Researcher: The target is Ktr system potassium uptake protein A, from Pseudomonadota.

Target sequence: MPHHPANFCIVGLGNFGSTVATELKRFGNYVIGIDLDEGKVSNHAEELDQAMIVDARSEDGMRDAGVGECDVGIVSLGHDLEASVLASMNLSLLGVDKVWAKATSKTHHRILHRLGVDRVIHPEVRMGQQVAQMLHNPLIRDYVSLGNTYNVVNMRIPDELNGKSLADLKLDDFDLRCLGVMRGTDFIGRDGEVCTLEADDMLLILGRRVDLREFTQSI

Starting binder: MLTFDDLPDLVRRYGADAVLDFLGEAVRSRDITPSEAAIFASNLEEIIEFAEENEDFFDDDYE

In silico complex, binder last:
Amino acid sequence: MPHHPANFCIVGLGNFGSTVATELKRFGNYVIGIDLDEGKVSNHAEELDQAMIVDARSEDGMRDAGVGECDVGIVSLGHDLEASVLASMNLSLLGVDKVWAKATSKTHHRILHRLGVDRVIHPEVRMGQQVAQMLHNPLIRDYVSLGNTYNVVNMRIPDELNGKSLADLKLDDFDLRCLGVMRGTDFIGRDGEVCTLEADDMLLILGRRVDLREFTQSI
Amino acid sequence: MLTFDDLPDLVRRYGADAVLDFLGEAVRSRDITPSEAAIFASNLEEIIEFAEENEDFFDDDYE
């Protein structure tokens, strides 16, 4: 099993794809970026191991670029389903072991998945759902789904709860678990520890969405 | 054998997932090209979105 370096091909160097490419490079991987747009390729020419002007719809163009030597490819071509399918299939046919693709709609996701893309991601929908949670309840500062009906929520303690103990919140009655309390930059209070809450403390809670909703409505 | 005109009927008969599975298999076996599959997938996108948008409409109608 190779230690760290893996070979990645990023198809599409827009905002999402270039961010993925840059982060993968920072982690110590070998990264090939391809795009049709000369400017986008040029912007990443010194940052990535290779940045090339390639039409991902062309199997021959991708073969000549050496993408078949990559372990993983990710396709980020925006709303162009035809190009996304073509690029994904070209990667697979050229021998790339795993193909990920960005989807921009539920239908786009369904099609890519059924055609054999190993993982389809939907970052705009996922982030939109998280932002809606935080806007709906202003006490929620962060909301992270764990993908199994459980969520982790970072919630601000309101003035009304100032001076109450962590035990006074009765999280167990809601089937919730406190992971900790943050005060400024300090991590105070852990599961099972007694602490006196102050307004603007950040309470980190694990629980199911329904139970979290009941708790936040009760306070 | 498959044409674009057949897609709505095939989706109605077998479901979109079955048609997509067939297209993916046909590409892997080289029976169709990635370009052909991409065009079929694009047309299927429109058919699927139309059917899903009109789902409640069909539920409300008495046959």
């Amino acid at each position: 099993m190779p230690h760290h370096p893996a070979n990645f091909c990023i198809v599409g160097l827009g905002n999402f794809g270039s961010t993925v490419a840059t982060e993968l490079k920072r982690f110590g991987n070998y990264v090939i970026g391809i795009d049709l747009d000369e400017g986008k390729v040029s912007n990443h020419a010194e940052e990535l191991d290779q940045a090339m002007i390639v039409d991902a719809r062309s199997e021959d163009g991708m073969r000549d670029a050496g993408v078949g030597e990559c372990d993983v490819g990710i396709v980020s071509l925006g709303h162009d389903l035809e190009a996304s399918v073509l690029a994904s299939m070209n990667l697979s046919l050229l021998g790339v072991d795993k193909v990920w693709a960005k989807a921009t709609s539920k239908t786009h996701h369904r099609i890519l998945h059924r055609l054999g893309v190993d993982r389809v991601i939907h970052p705009e929908v996922r982030m939109g759902q998280q932002v809606a949670q935080m806007l709906h309840n202003p006490l929620i500062r962060d909301y992270v789904s764990l993908g199994n009906t459980y969520n982790v929520v970072n919630m601000r303690i309101p003035d009304e709860l100032n001076g109450k103990s962590l035990a006074d919140l009765k999280l167990d009655d809601f089937d919730l678990r406190c992971l900790g309390v943050m005060r400024g930059t300090d991590f105070i209070g852990r599961d099972g520890e007694v602490c006196t809450l102050e307004a603007d403390d950040m309470l980190l809670i694990l629980g199911r969405r329904v139970d979290l909703r009941e708790f936040t409505q009760s306070i | 054998m498959l044409t674009f005109d057949d897609l709505p009927d095939l989706v109605r008969r077998y479901g979109a997932d079955a048609v997509l599975d067939f297209l993916g298999e046909a590409v892997r076996s080289r029976d169709i090209t990635p370009s052909e599959a991409a065009i079929f997938a694009s047309n299927l996108e429109e058919i699927i979105e139309f059917a899903e948008e009109n789902e409640d409409f069909f539920d409300d109608d008495y046959e």

Modeller: Every structure and outcome here is predicted, and none is measured.

Researcher: What does R28A+A38Y+E52R do to the starting binder?

Modeller: The calculation strongly disfavors it, so the start remains the baseline. There, binder Ala38 in helix 3 sits against the target's Glu82, Val85 and Leu86, Glu52 forms a salt bridge with target Arg110, and Arg28 in helix 2 grazes target Leu115. The variant has no reliable pose. Tyrosine may crowd the alanine's site, and arginine may repel Arg110, but these effects cannot be separated.

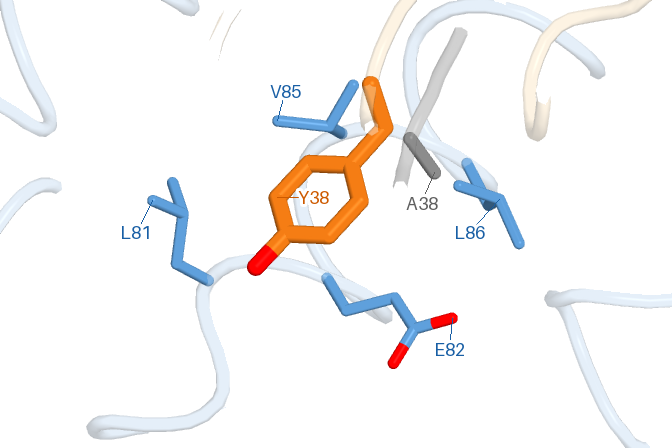
A38Y beside target Leu81, Glu82, Val85 and Leu86, with the old side chain gray, the new one orange and target residues blue. Dashes in these pictures mark polar contacts in a single prediction; only those that persist from model to model count as bonds in the text.

Researcher: What about L23I, in helix 2?

Modeller: It is superior by the score and becomes the baseline. Leucine hardly reaches target Leu115, whereas isoleucine packs against it, suggesting that branching nearer the backbone fits this hydrophobic spot better. Elsewhere, binder Ser42 gains contact with target Glu82, while binder Glu45 loses contact with target Ile111.

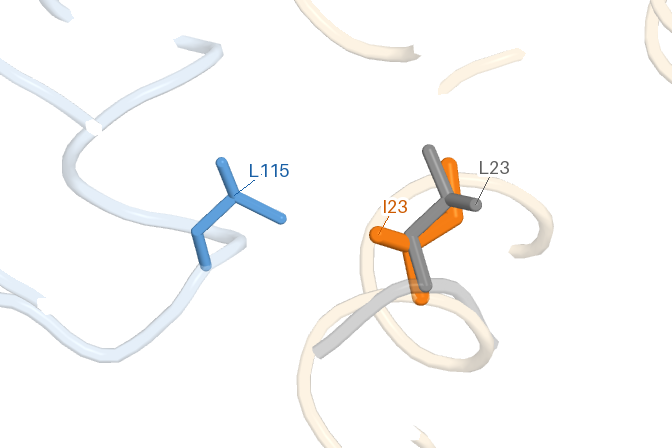
L23I beside target Leu115.

Researcher: How does G24R+S42V+E49D fare?

Modeller: The calculation favors it, and all three replacements carry forward. In helix 2, Gly24 only skims target Met89 and Leu115, while Arg24 lies against Leu115 and Gly116. In helix 3, Val42 keeps serine's contact with target Glu82, and Asp49 keeps glutamate's hydrogen bond and packing with target Thr107. Arginine's long side chain may supply useful packing, though this variant doesn't isolate it.

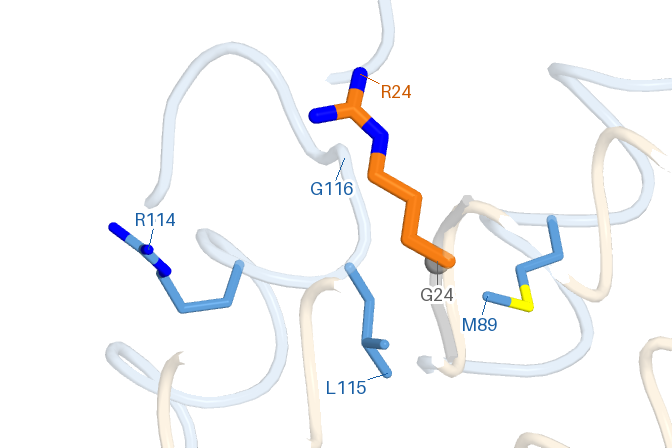
G24R with target Met89, Arg114, Leu115 and Gly116.

Researcher: And A16D, in helix 2?

Modeller: That variant is inferior by the score, so Ala16 stays. Alanine has only marginal contact with target Arg110, and aspartate forms a salt bridge with it. The contacts don't explain the decline.

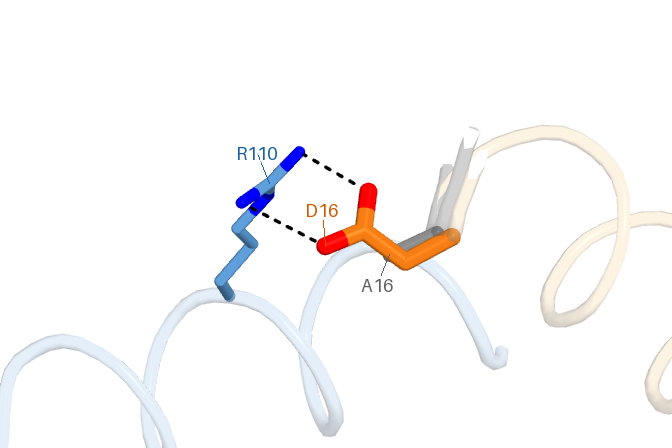
A16D next to target Arg110.

Researcher: What happens with S35A, in helix 3?

Modeller: The score is essentially unchanged, and the baseline keeps Ser35. Both side chains merely brush target Leu86, so the serine hydroxyl appears to contribute little.

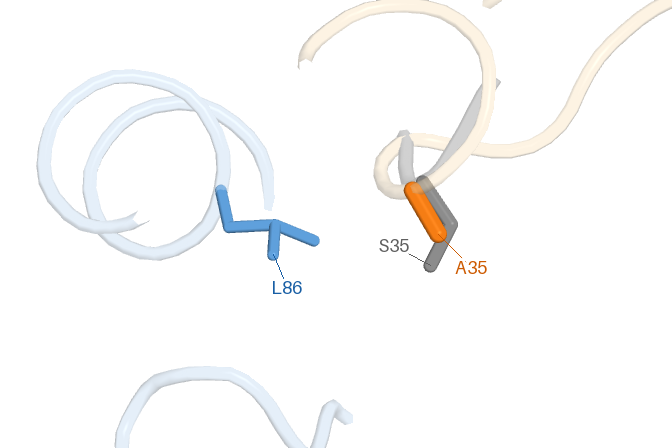
S35A alongside target Leu86.

Researcher: How does L20H+I48V+D60N compare?

Modeller: It is heavily disfavored by the calculation and is dropped. In the baseline, Leu20 in helix 2 rests against target Ile111, Arg114 and Leu115, and Ile48 in helix 3 against target Thr107 and Ile111. The binder's loop residue Asp60 has no consistent contact. The variant cannot be placed with confidence. A polar histidine and a shorter valine could both erode the hydrophobic packing around Ile111.

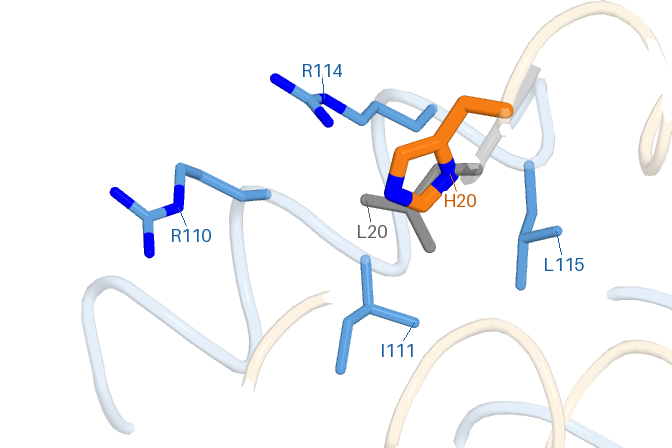
L20H among target Arg110, Ile111, Arg114 and Leu115.

Researcher: What comes of A37I+A38Y+F57Y?

Modeller: By the score it is far inferior, and the baseline stands. Before the change, binder Ala37 meets target Met89, Ala38 meets target Glu82, Val85 and Leu86, and Phe57, in a loop, just reaches target Lys106. Afterward, no dependable pose emerges. Enlarging adjacent alanines may hold helix 3 away from the target, although A38Y again comes with other replacements.

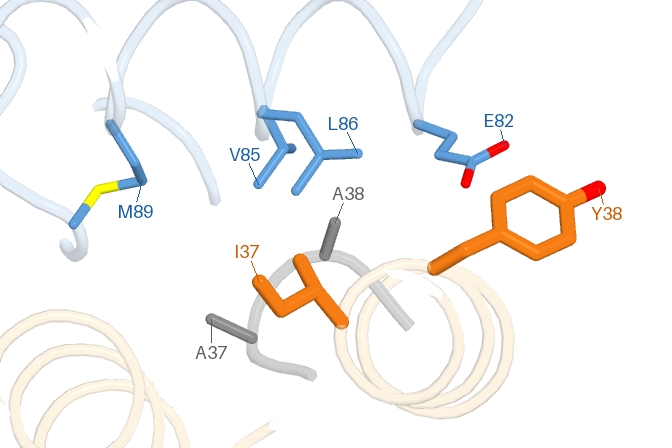
A38Y and A37I with target Glu82, Val85, Leu86 and Met89.

Researcher: And D17Y, in helix 2?

Modeller: The calculation disfavors it, so Asp17 is retained. Aspartate makes a salt bridge with target Arg110 and leans on target Arg114. Tyrosine packs against both and hydrogen-bonds to Arg110, but carries no charge. Beside these arginines, the negative charge seems to be worth more than the added packing.

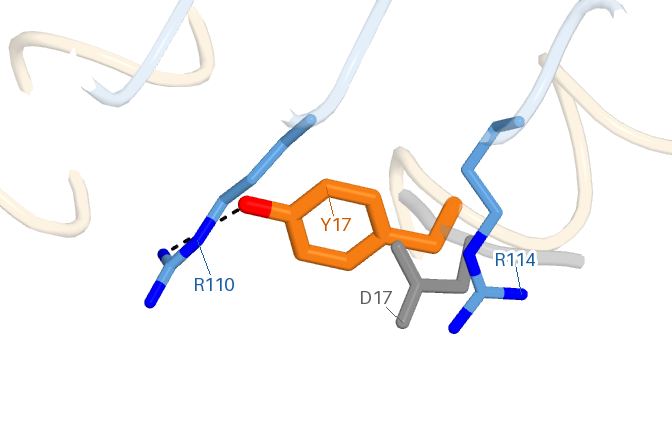
D17Y beside target Arg110 and Arg114.

Researcher: What is the result for F50Y+E55P+D60E?

Modeller: This variant is favored by the calculation and becomes the baseline. Binder position 50 is in helix 3, and positions 55 and 60 are in a loop. None has a persistent target contact before or after, and binder Glu52 loses its salt bridge with target Arg110. The contacts therefore don't account for the gain. An effect on the binder's own conformation, such as proline restricting the loop, is possible.

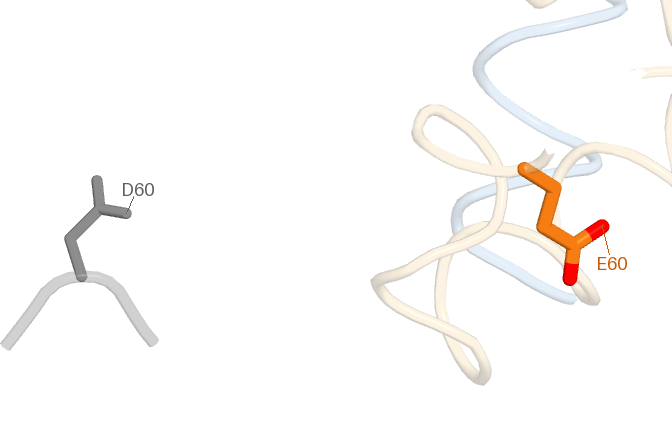
D60E, with the old binder laid onto the new pose and no target residue close enough to draw.

Researcher: How about E52Q, in helix 3?

Modeller: It comes out about level, and Glu52 stays. In this baseline the glutamate only grazes target Lys106 and Thr107, and glutamine grazes just Thr107. With the salt bridge already gone, the negative charge here seems to matter little.

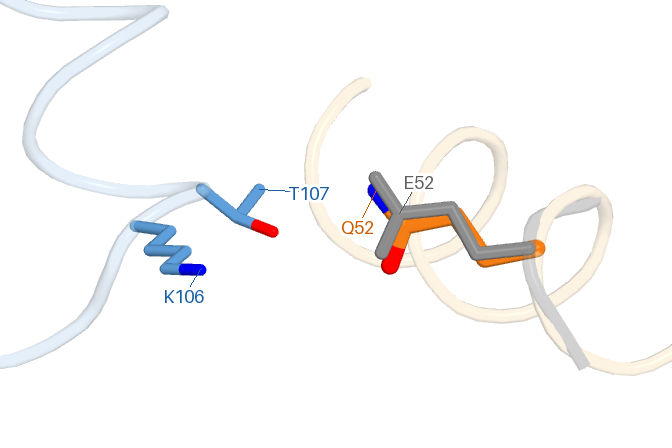
E52Q near target Lys106 and Thr107.

Researcher: What does L20H+A38K+E52W give?

Modeller: A far inferior design by the score, which is not kept. It has no trustworthy pose, so only the old contacts offer clues. Histidine replaces the leucine nestled against target Ile111, Arg114 and Leu115, and tryptophan adds bulk at the fringe, near target Lys106 and Thr107. Lys38 could in principle pair with target Glu82, but it also brings a long, charged side chain to where alanine meets hydrophobic Val85 and Leu86. Any of these could contribute.

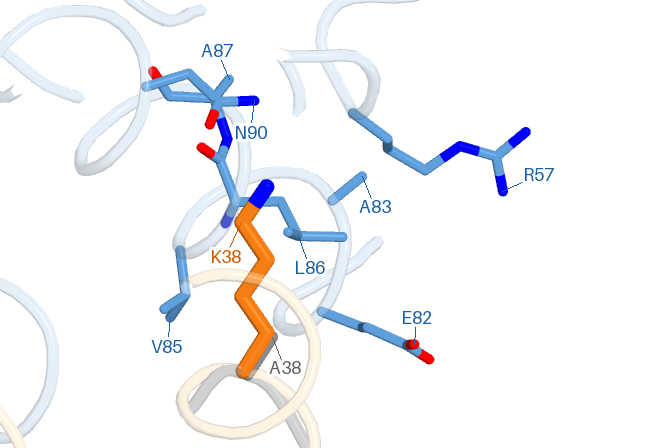
A38K, with the variant laid onto the earlier design's pose, among target residues including Glu82, Val85 and Leu86.

Researcher: And R24A+V27I+D49E?

Modeller: The calculation disfavors it by a wide margin, leaving the baseline in place. Ala24 still contacts target Leu115 but lacks arginine's reach to Gly116. Also in helix 2, Val27 touches target Met89 and Leu93, whereas Ile27 keeps only Met89. Glu49 stays against target Thr107 but loses aspartate's hydrogen bond. Each position gives something up, and the losses may add together.

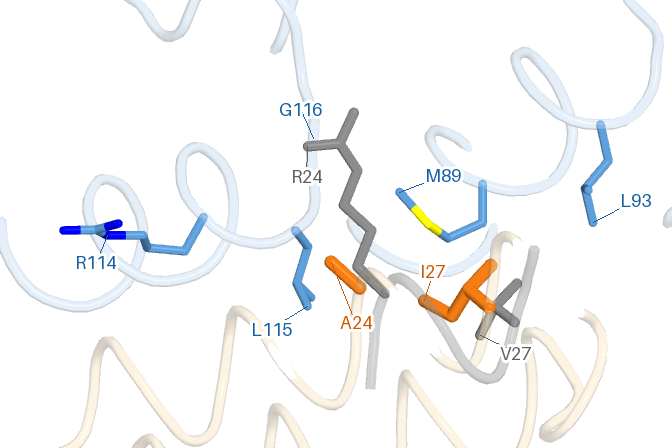
R24A and V27I with target Met89, Leu93, Arg114, Leu115 and Gly116.

Researcher: Where does A16L land?

Modeller: It is inferior by the score, and alanine remains. Leucine turns a glancing contact with target Arg110 into packing. However, binder Ile48 loses target Ile111, and binder Asp49 loses both its hydrogen bond and its packing with target Thr107. Since aspartate is also disfavored here, position 16 may need to stay small for the helices to sit well.

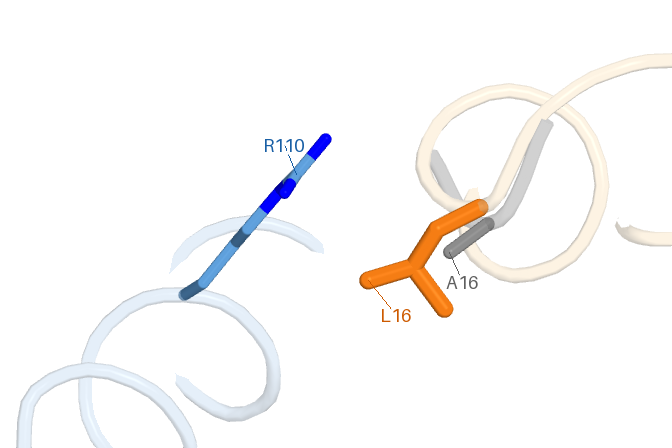
A16L next to target Arg110.

Researcher: What about D17E+R24K+A38L?

Modeller: That combination is strongly disfavored by the calculation and is set aside. The prediction settles on no convincing pose. D17E and R24K preserve charge but alter the side chains that meet target Arg110 and Arg114, and Leu115 and Gly116, respectively. Leucine at 38 should suit target Val85 and Leu86 chemically, so size is a plausible problem shared with tyrosine and lysine, though none is tested alone.

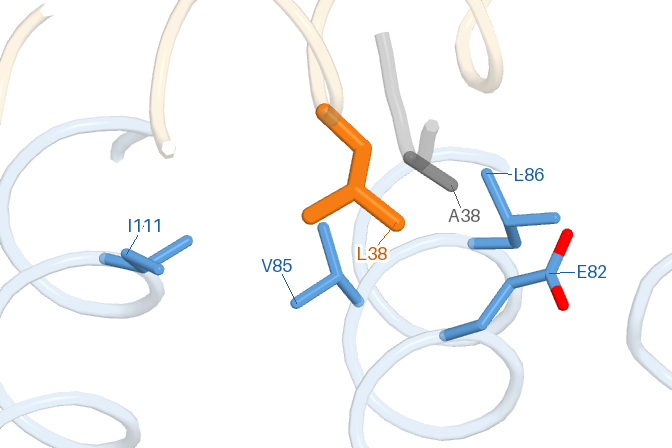
A38L among target Glu82, Val85, Leu86 and Ile111.

Researcher: How does R24E+S35E+A41Y do?

Modeller: It is much inferior by the score, so the baseline holds. There, Arg24 lies against target Leu115 and Gly116, Ser35 skims target Leu86, and Ala41 in helix 3 lightly touches target Leu81, Val85, Ile111 and Leu115. The variant's placement is uncertain. Tyrosine may be too large for the space among those hydrophobic residues, but the two new negative charges could also matter.

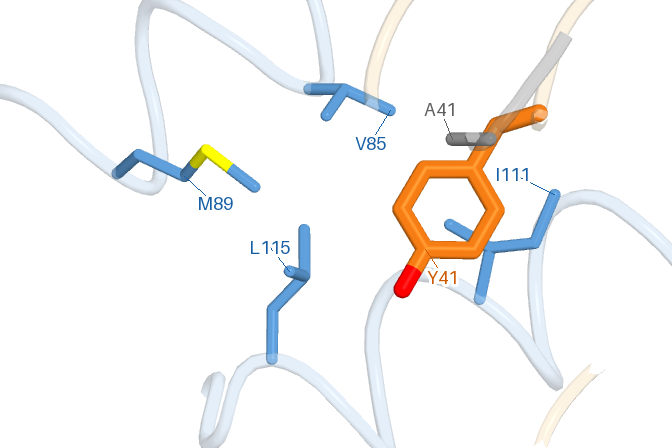
A41Y with target Val85, Met89, Ile111 and Leu115.

Researcher: Which design is best overall?

Modeller: The one carrying L23I+G24R+S42V+E49D+F50Y+E55P+D60E. It is far superior to the start by the score, and its interface is predicted with confidence.

Final binder: MLTFDDLPDLVRRYGADAVLDFIREAVRSRDITPSEAAIFAVNLEEIIDYAEENPDFFDEDYE

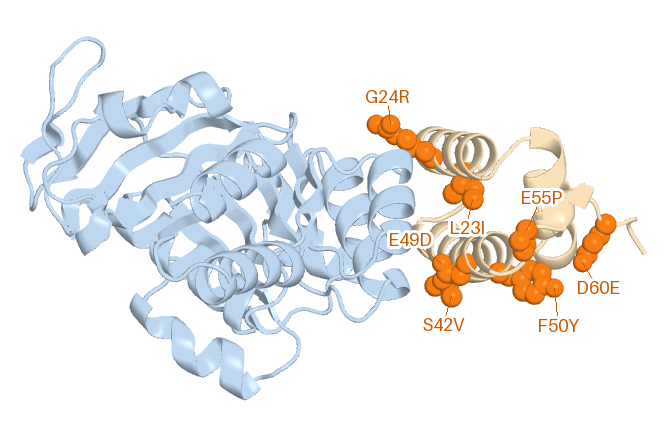
The final complex, with the target pale blue, the binder pale orange and side chains that differ from the start as orange spheres.

Researcher: What does this target want from a binder?

Modeller: The predictions favor two helices covering a hydrophobic patch, with polar partners around it. On binder helix 2, Leu20 and Ile23 supply aliphatic packing in the region of target Ile111 and Leu115, Val27 covers target Met89 and Leu93, and the long Arg24 reaches target Leu115 and Gly116. Acidic Asp17 and Asp21 pair with target Arg110 and Arg114, respectively, while Arg30 in the binder's loop pairs with target Glu59.

On binder helix 3, compact Pro34, Ala37 and Ala38, together with Val42, fit along the target stretch from Glu82 to Leu93. Binder Glu45 and Ile48 between them cover target Leu81, Thr107 and Ile111, and Asp49 hydrogen-bonds to that threonine.

Single replacements give the clearest advice: the calculation prefers isoleucine to leucine at 23, aspartate to tyrosine at 17, and alanine to aspartate or leucine at 16. Combined variants suggest, less firmly, avoiding bulk at 37, 38 and 41 and a polar residue at 20. An added contact alone is no assurance of better predicted binding.